Biochemist: The target surface has an arginine at the start of a helix, directly after another in a loop. What are the sequences?

The target is a DUF222 domain-containing protein from Nocardioidaceae: MTRSLPSVRRADVLRSVVEVLDRRLDGVLPQDVRGLDQAFADDLDLLGALTLRWHARLGAQLDRALDVPVADRPRAVSLAWATTAEQMRGVRRLLDREAEHPRSAEVRRLLERSTAAEHGLLARAAGVPLASVNGRTLLAEGRALVRPALADRIRALVPA

The starting nanobody, numbered sequentially rather than by an antibody scheme: QVQLVESGGGLVQPGGSLRLSCAASGFTIRYYDIGWYRQAPGKQRELVARFLFPLYAKYADSVKGRFTISGDNAKNTVYLQMNSLKPEDTAVYYCNAEALAGPGGDPDDHYWGQGTQVTVSS

In silico complex, binder last:
């Protein structure tokens, strides 16, 4: 059975998923977005697309980091990672929770490949050797630079 | 100019092999959701394989185990290796690239190639 036009576009549905993720900030893959079943075959397909979106946005930020002097690139790369995470808080929170508790072996493998590719991207952009420890260090430093979301800051100010 | 160009189609006997190429110009194909589709005469276009380069590939059940999708960043190209071809694989094959990223989130950032004919003689 083949789909006909007008078709639900994957990019439109993905944008809606990202909007829900950013609104809820709960790290939970939405199930109630219009068009999900038409655009994505299963959760692996959707998580793969969200991961690709993360890599594309990170890549754009890393390209900007190349404008700084070579001696400053490691910090610029870690800051680029943090900036990307701040721009994509909902997606980052989801992917982090999923990496900690993968829903399937296939999702675990997806996220392992994603992390390995990310370490390489960070090390190359920083101009350091591609050994995995170097990318991992840059990522850890990037995570430390992420500023808390406004909702999280407000929640911290309210008595329990 | 943004463009996708398919190539590698042709006439082949049942059981033969072909490799299709989808070469991109004007954008970096690595950050795109890549799909190979096919359309047989009188039928609707159908998904054959999807490639979330370099993370994940998924195939239609009818081609699983026979077709393999891959990418070459240096050539900005995605390939579809088609083995054990059957007469029912006869179709025009299209590649499609859809951007899943972008600051503005423009849903119109997608591209189709012109297609390449694959004919498997019965």
């Amino acid at each position: 059975m083949t789909r006909s036009l007008p078709s639900v576009r994957r990019a439109d549905v993905l944008r809606s998923v990202v909007e829900v993720l950013d609104r809820r900030l709960d790290g939970v893959l939405p199930q109630d977005v219009r068009g999900l079943d038409q655009a994505f075959a299963d959760d692996l397909d959707l998580l793969g697309a969200l991961t690709l979106r993360w890599h594309a946005r990170l890549g754009a930020q890393l390209d900007r980091a190349l404008d700084v002097p070579v001696a400053d690139r490691p910090r610029a790369v870690s800051l680029a990672w943090a900036t990307t995470a701040e721009q994509m808080r909902g997606v980052r929170r989801l992917l982090d929770r999923e990496a900690e508790h993968p829903r399937s072996a296939e999702v675990r493998r997806l996220l392992e490949r994603s992390t390995a590719a990310e370490h390489g991207l960070l090390a190359r952009a920083a101009g350091v050797p591609l050994a995995s420890v170097n990318g991992r260090t840059l990522l850890a430093e990037g995570r430390a630079l992420v500023r808390p979301a406004l909702a999280d800051r407000i929640r911290a100010l309210v008595p329990a | 100019q943004v463009q996708l160009v398919e190539s590698g189609g042709g006439l082949v006997q049942p059981g033969g092999s072909l490799r299709l190429s989808c070469a991109a110009s004007g954008f970096t194909i690595r950050y795109y959701d890549i799909g190979w589709y096919r359309q047989a005469p009188g039928k609707q276009r159908e998904l054959v394989a999807r490639f979330l380069f370099p993370l994940y590939a998924k195939y239609a059940d009818s081609v699983k185990g026979r077709f393999t999708i891959s990418g070459d960043n240096a050539k900005n190209t995605v390939y579809l290796q088609m083995n054990s071809l059957k007469p029912e694989d006869t179709a025009v094959y299209y590649c499609n690239a859809e951007a899943l990223a972008g600051p503005g989130g423009d849903p119109d950032d997608h591209y189709w190639g012109q297609g390449t004919q694959v004919t498997v003689s019965s």

Structural biologist: None of these binders has been made or assayed; all structures and binding effects are predictions. Each mutant is compared with the incumbent, the best design so far.

Biochemist: Do Tyr31→Ser in CDR1 and Arg50→Gln in CDR2 push affinity up or down?

Structural biologist: Down, by prediction. They remove a ring and a charge, but neither this mutant nor the start has a reliable pose, so contacts cannot explain it.

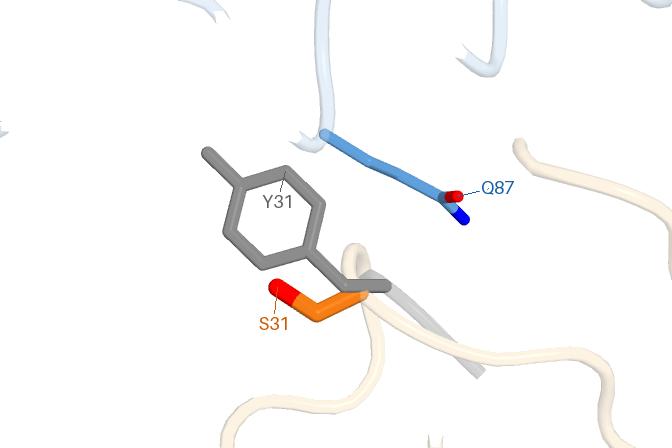
Tyr31→Ser near target Gln87, with the old binder overlaid on the new pose: old side chain gray, new orange, target blue. The close-ups each come from a single predicted structure, whose polar contacts are dashed; only those that persist from model to model count as bonds in the text.

Biochemist: Would Asp33→Ala in CDR1 with Phe53→Tyr in CDR2 be a stronger or weaker candidate?

Structural biologist: Weaker, the model suggests. A carboxylate goes and a hydroxyl arrives, with the placement still too uncertain to interpret.

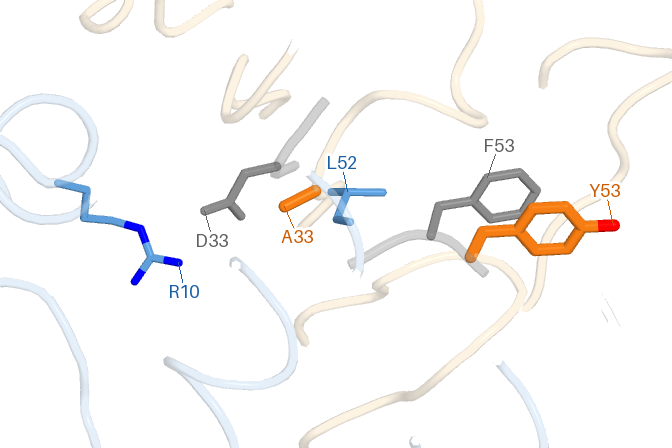
Asp33→Ala and Phe53→Tyr, with target Arg10 and Leu52.

Biochemist: Would Leu52→Tyr in CDR2 and Leu100→Arg in CDR3 make the binder better?

Structural biologist: Probably not; it looks worse. Both leucines become larger and more polar, and again no dependable pose emerges.

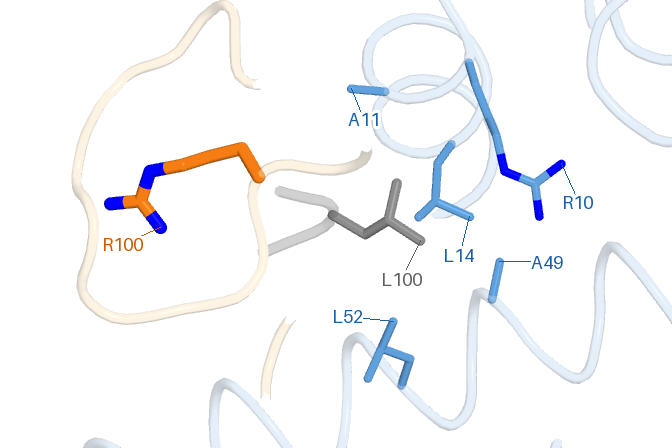
Leu100→Arg, with target Arg10, Ala11, Leu14, Ala49 and Leu52.

Biochemist: Say whether Gly104→Pro in CDR3 raises binding.

Structural biologist: It does, in the prediction, and becomes the incumbent. There is now a credible pose, although the proline makes no lasting target contact. Replacing a flexible glycine may stiffen the loop in a useful shape.

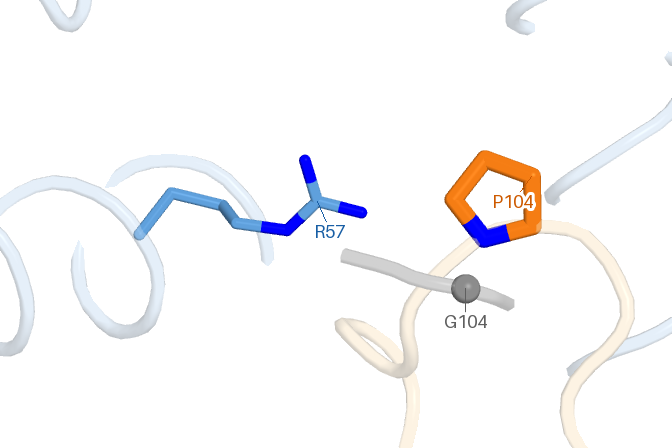
Gly104→Pro, with target Arg57.

Biochemist: Predict the consequence of His110→Glu in CDR3 for target engagement.

Structural biologist: Probably no change, so histidine stays. It lies against target Arg9 and hydrogen-bonds to it. Glutamate, despite its complementary charge, only grazes Arg9 and Arg3, and binder Leu55 loses contact with target Ser114.

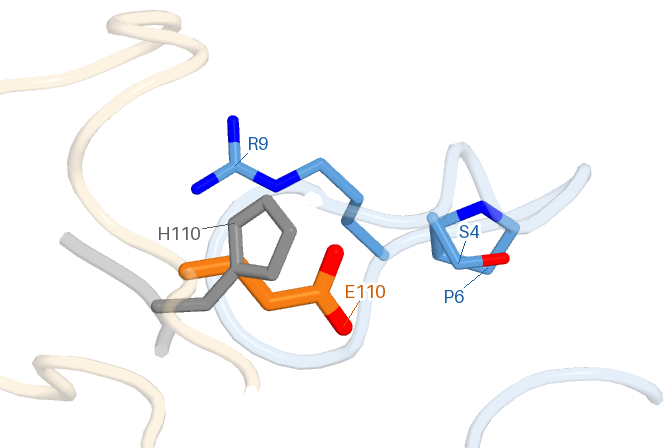
His110→Glu, with target Ser4, Pro6 and Arg9.

Biochemist: Does Tyr56→Leu in CDR2 gain or lose affinity?

Structural biologist: It gains a great deal of predicted affinity and is carried forward. Both side chains rest on target Leu44, so the contacts alone don't explain the jump. Perhaps leucine fits that hydrophobic neighbor better than a bulky ring.

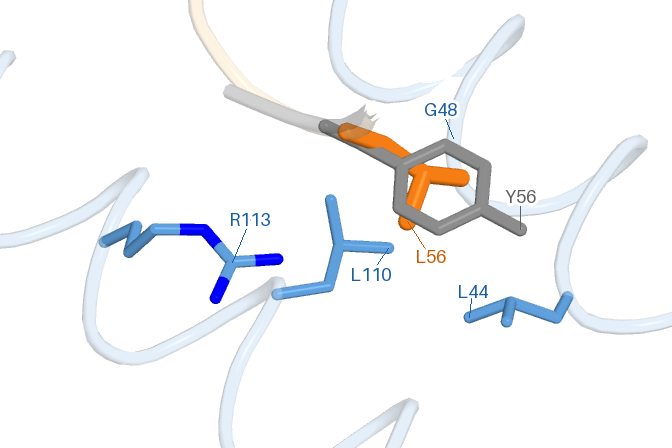
Tyr56→Leu, with target Leu44, Gly48, Leu110 and Arg113.

Biochemist: Which way does Gly102→Arg in CDR3 move affinity?

Structural biologist: Neither direction, the model suggests, so the incumbent stands. Glycine skims target Arg15 and Arg53. Arginine sits near the like-charged target Arg9, while binder Asp108 gains a salt bridge to Arg9. Repulsion and attraction may cancel.

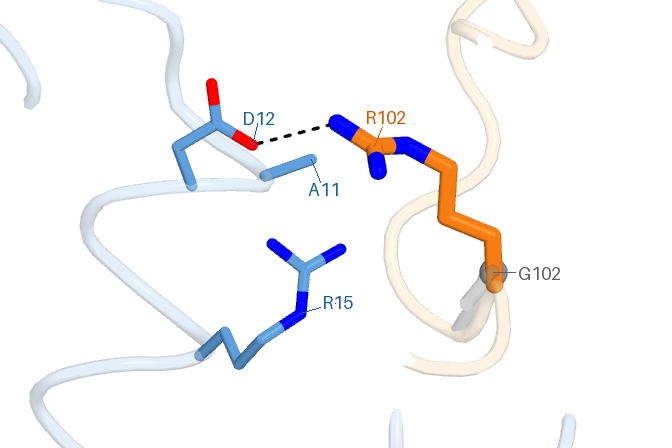
Gly102→Arg, with target Ala11, Asp12 and Arg15.

Biochemist: Is Tyr31→Ile with Leu100→Ile a stronger or weaker candidate?

Structural biologist: Far weaker, as modelled. Tyr31 covers target Leu52, His55 and Ala56; isoleucine reaches only Ala56. Position 100 keeps Leu14 and its backbone hydrogen bond to Arg53, but trades Arg10, Ala11 and Ala49 for packing against Leu52 and Arg53.

Binder Leu55 also loses its backbone hydrogen bond to target Arg113. New contacts from binder Glu98 to target Arg10 and binder Asp109 to target Arg9 apparently cannot compensate. Either mutation could be responsible.

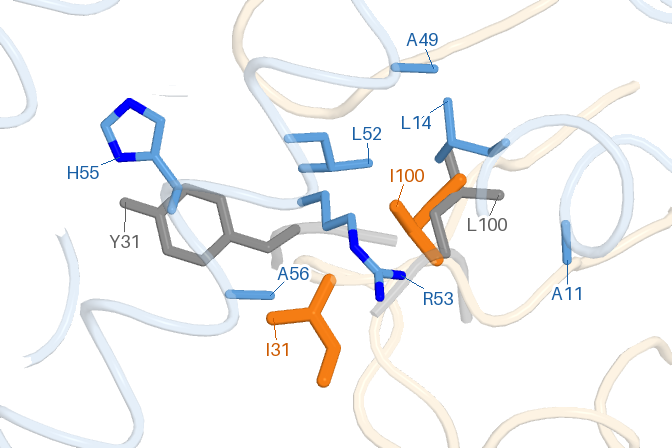
Leu100→Ile and Tyr31→Ile, with target Ala11, Leu14, Ala49, Leu52, Arg53, His55 and Ala56.

Biochemist: Would Arg50→Tyr with Gly102→Asn improve the binder?

Structural biologist: Probably not; it looks worse. Arg50 leans on target Arg10 despite their like charges. Tyrosine instead meets target Met1, Arg3 and Asp45, hydrogen-bonding to the last. Asn102 brushes target Arg15 and Arg57, and binder Glu98 gains a hydrogen bond to Arg10's backbone. These seemingly helpful changes don't account for the decline.

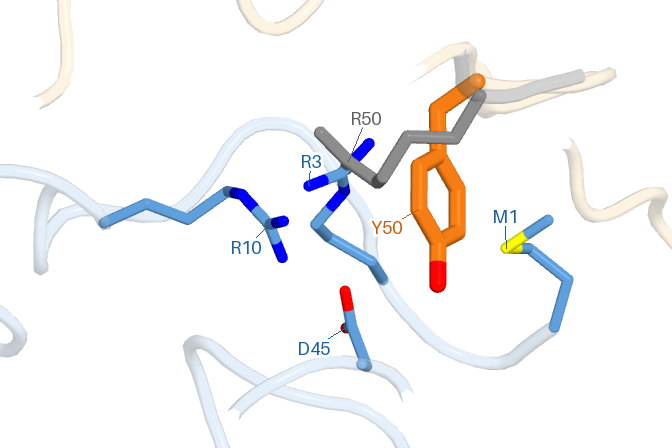
Arg50→Tyr, with target Met1, Arg3, Arg10 and Asp45.

Biochemist: Say whether Tyr32→Phe in CDR1 with Leu55→Pro in CDR2 raises binding.

Structural biologist: It doesn't; predicted binding falls. Either ring at 32 only grazes target Leu52. Leu55 nestles against target Thr51, Leu52 and Ser114, with its backbone bonded to Arg113; proline, which lacks an amide hydrogen, merely rests on Arg113.

Binder Leu52 shifts from target Gly48 and Leu52 to Leu44, binder Phe53 moves onto Thr51 and Leu52, and binder Tyr31 leaves Leu52. I suspect the proline reshapes CDR2, though it isn't isolated.

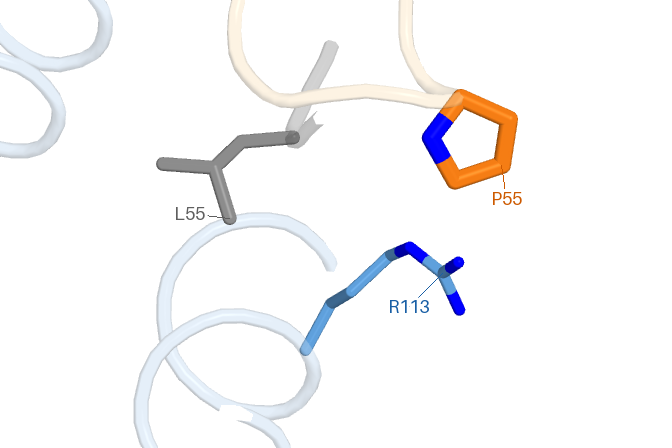
Leu55→Pro, with target Arg113 and the old binder overlaid on the new pose.

Biochemist: What do you predict for engagement with Leu56→Val?

Structural biologist: Probably much weaker engagement. Valine keeps target Leu44 and, along with binder Leu55, picks up target Leu110. But binder Leu52 and Leu55 both come off target Leu52. The shorter, beta-branched side chain may pull the loop out of place. With tyrosine also inferior, position 56 seems particular about shape.

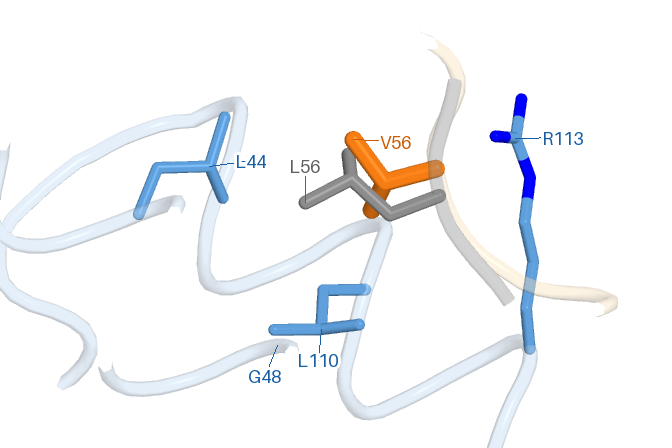
Leu56→Val, with target Leu44, Gly48, Leu110 and Arg113.

Biochemist: Tell me whether Ala101→Leu in CDR3 gains or loses affinity.

Structural biologist: It loses affinity, by prediction. Alanine tucks against target Arg53 and Arg57, with a backbone hydrogen bond to Arg57. Leucine retains only Arg53. Its bulk plausibly keeps the backbone from approaching closely enough.

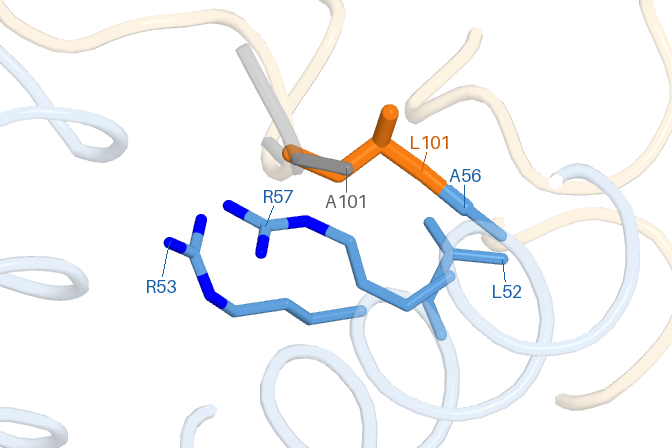
Ala101→Leu, with target Leu52, Arg53, Ala56 and Arg57.

Biochemist: Do Lys58→Arg in CDR2 and Gly102→Arg together push affinity up or down?

Structural biologist: Up, in the model, and both join the incumbent. Arg58 preserves lysine's salt bridge to target Asp42 and adds packing against Leu44, which its broad guanidinium may help reach. Arg102 just brushes target Arg15. Since Gly102→Arg alone was neutral, Arg58 is the likelier contributor, although they could cooperate.

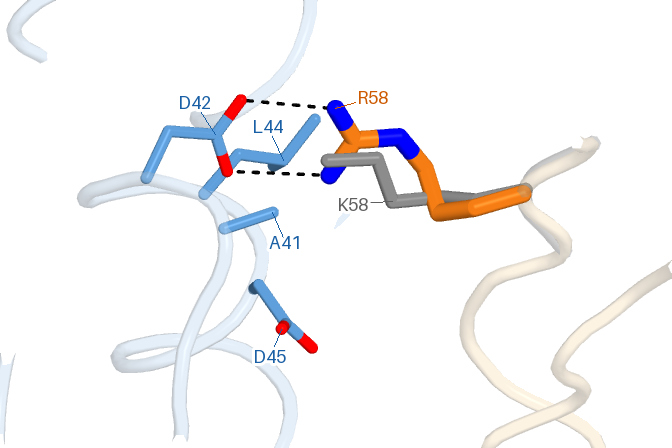
Lys58→Arg, with target Ala41, Asp42, Leu44 and Asp45.

Biochemist: Would Phe53→Asn make a stronger or weaker candidate?

Structural biologist: Neither; it seems equivalent in the prediction, and phenylalanine stays. Both residues have only a glancing contact with target Leu52, so the ring probably contributes little.

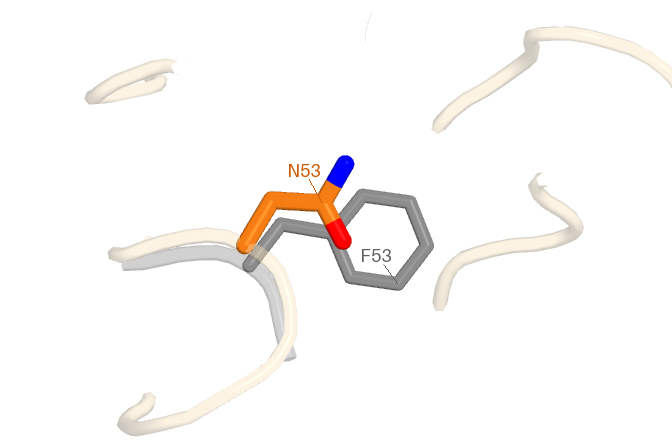
Phe53→Asn, with no target residue near enough to draw.

Biochemist: Would Tyr31→Lys with Arg58→Asn make the binder better?

Structural biologist: Probably not; it looks far worse, and the pose becomes unreliable. The mutations remove the ring covering target Leu52, His55 and Ala56, and the arginine engaging Asp42 and Leu44. Both may be anchors, but their contributions can't be separated here.

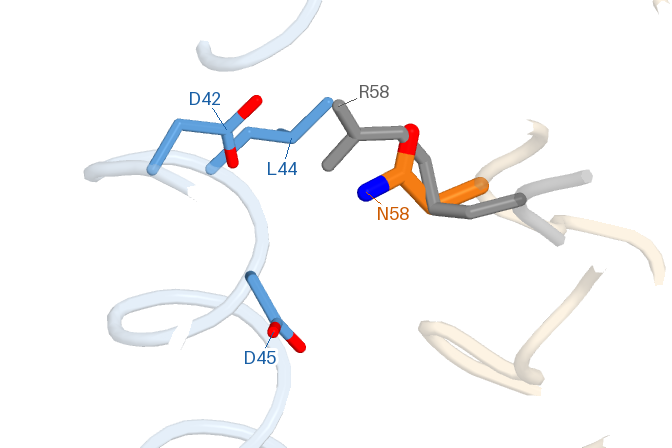
Arg58→Asn, with target Asp42, Leu44 and Asp45.

Biochemist: Say whether the binder's Leu52→Gln raises binding.

Structural biologist: It doesn't; it lowers predicted binding. Glutamine keeps leucine's contacts with target Gly48 and Leu52 and adds hydrogen bonds to Asp45, including its backbone. Those may not repay the cost of pulling a polar amide out of water into a hydrophobic patch.

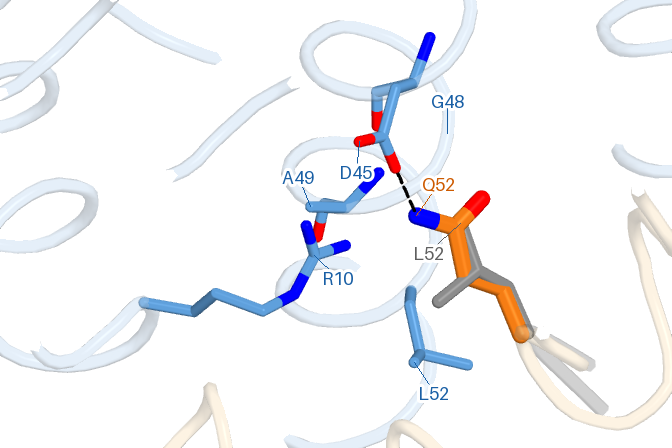
Leu52→Gln, with target Arg10, Asp45, Gly48, Ala49 and Leu52.

Biochemist: Which design is best overall?

Structural biologist: The one carrying Tyr56→Leu, Lys58→Arg, Gly102→Arg and Gly104→Pro. It is predicted to be far better than the start, with a confidently modelled interface.

Its sequence is: QVQLVESGGGLVQPGGSLRLSCAASGFTIRYYDIGWYRQAPGKQRELVARFLFPLLARYADSVKGRFTISGDNAKNTVYLQMNSLKPEDTAVYYCNAEALARPPGDPDDHYWGQGTQVTVSS

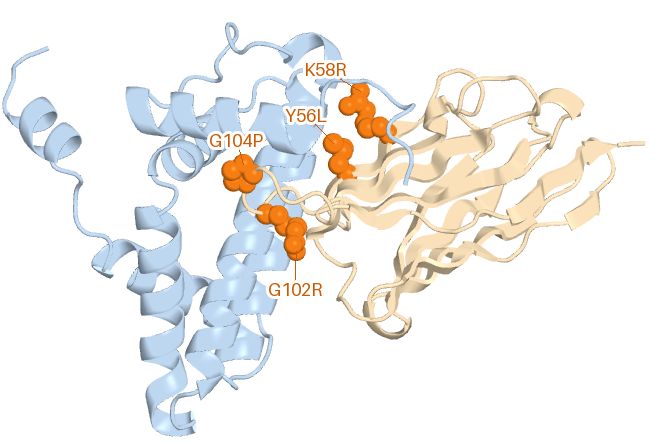
The final complex, target pale blue and binder pale orange, with side chains that differ from the start as orange spheres.

Biochemist: What does this target want from a binder?

Structural biologist: The predictions favor well-fitted hydrophobic side chains along its helices. Binder leucines at 52, 55 and 56 cover target Leu44, Gly48, Thr51 and Leu52, with Tyr31 extending the patch to His55 and Ala56. In CDR3, they favor Leu100 against target Ala11, Leu14 and Ala49, a small residue at 101, and proline at 104. The backbones of 100 and 101 hydrogen-bond to target Arg53 and Arg57.

Around that core, binder Arg58 pairs with target Asp42, binder Asp33 with target Arg10, and binder Glu98 with target Arg9. Framework Arg45 and Trp112 rest on target Leu5, though neither they nor Glu98 are varied here. Binder positions 53, 102 and 110 look more tolerant.

The predictions argue against valine or tyrosine at 56, bulk at 101 and a polar amide at 52. On evidence from paired mutations only, they also discourage proline at 55 and replacing Tyr31, Arg50 or Leu100.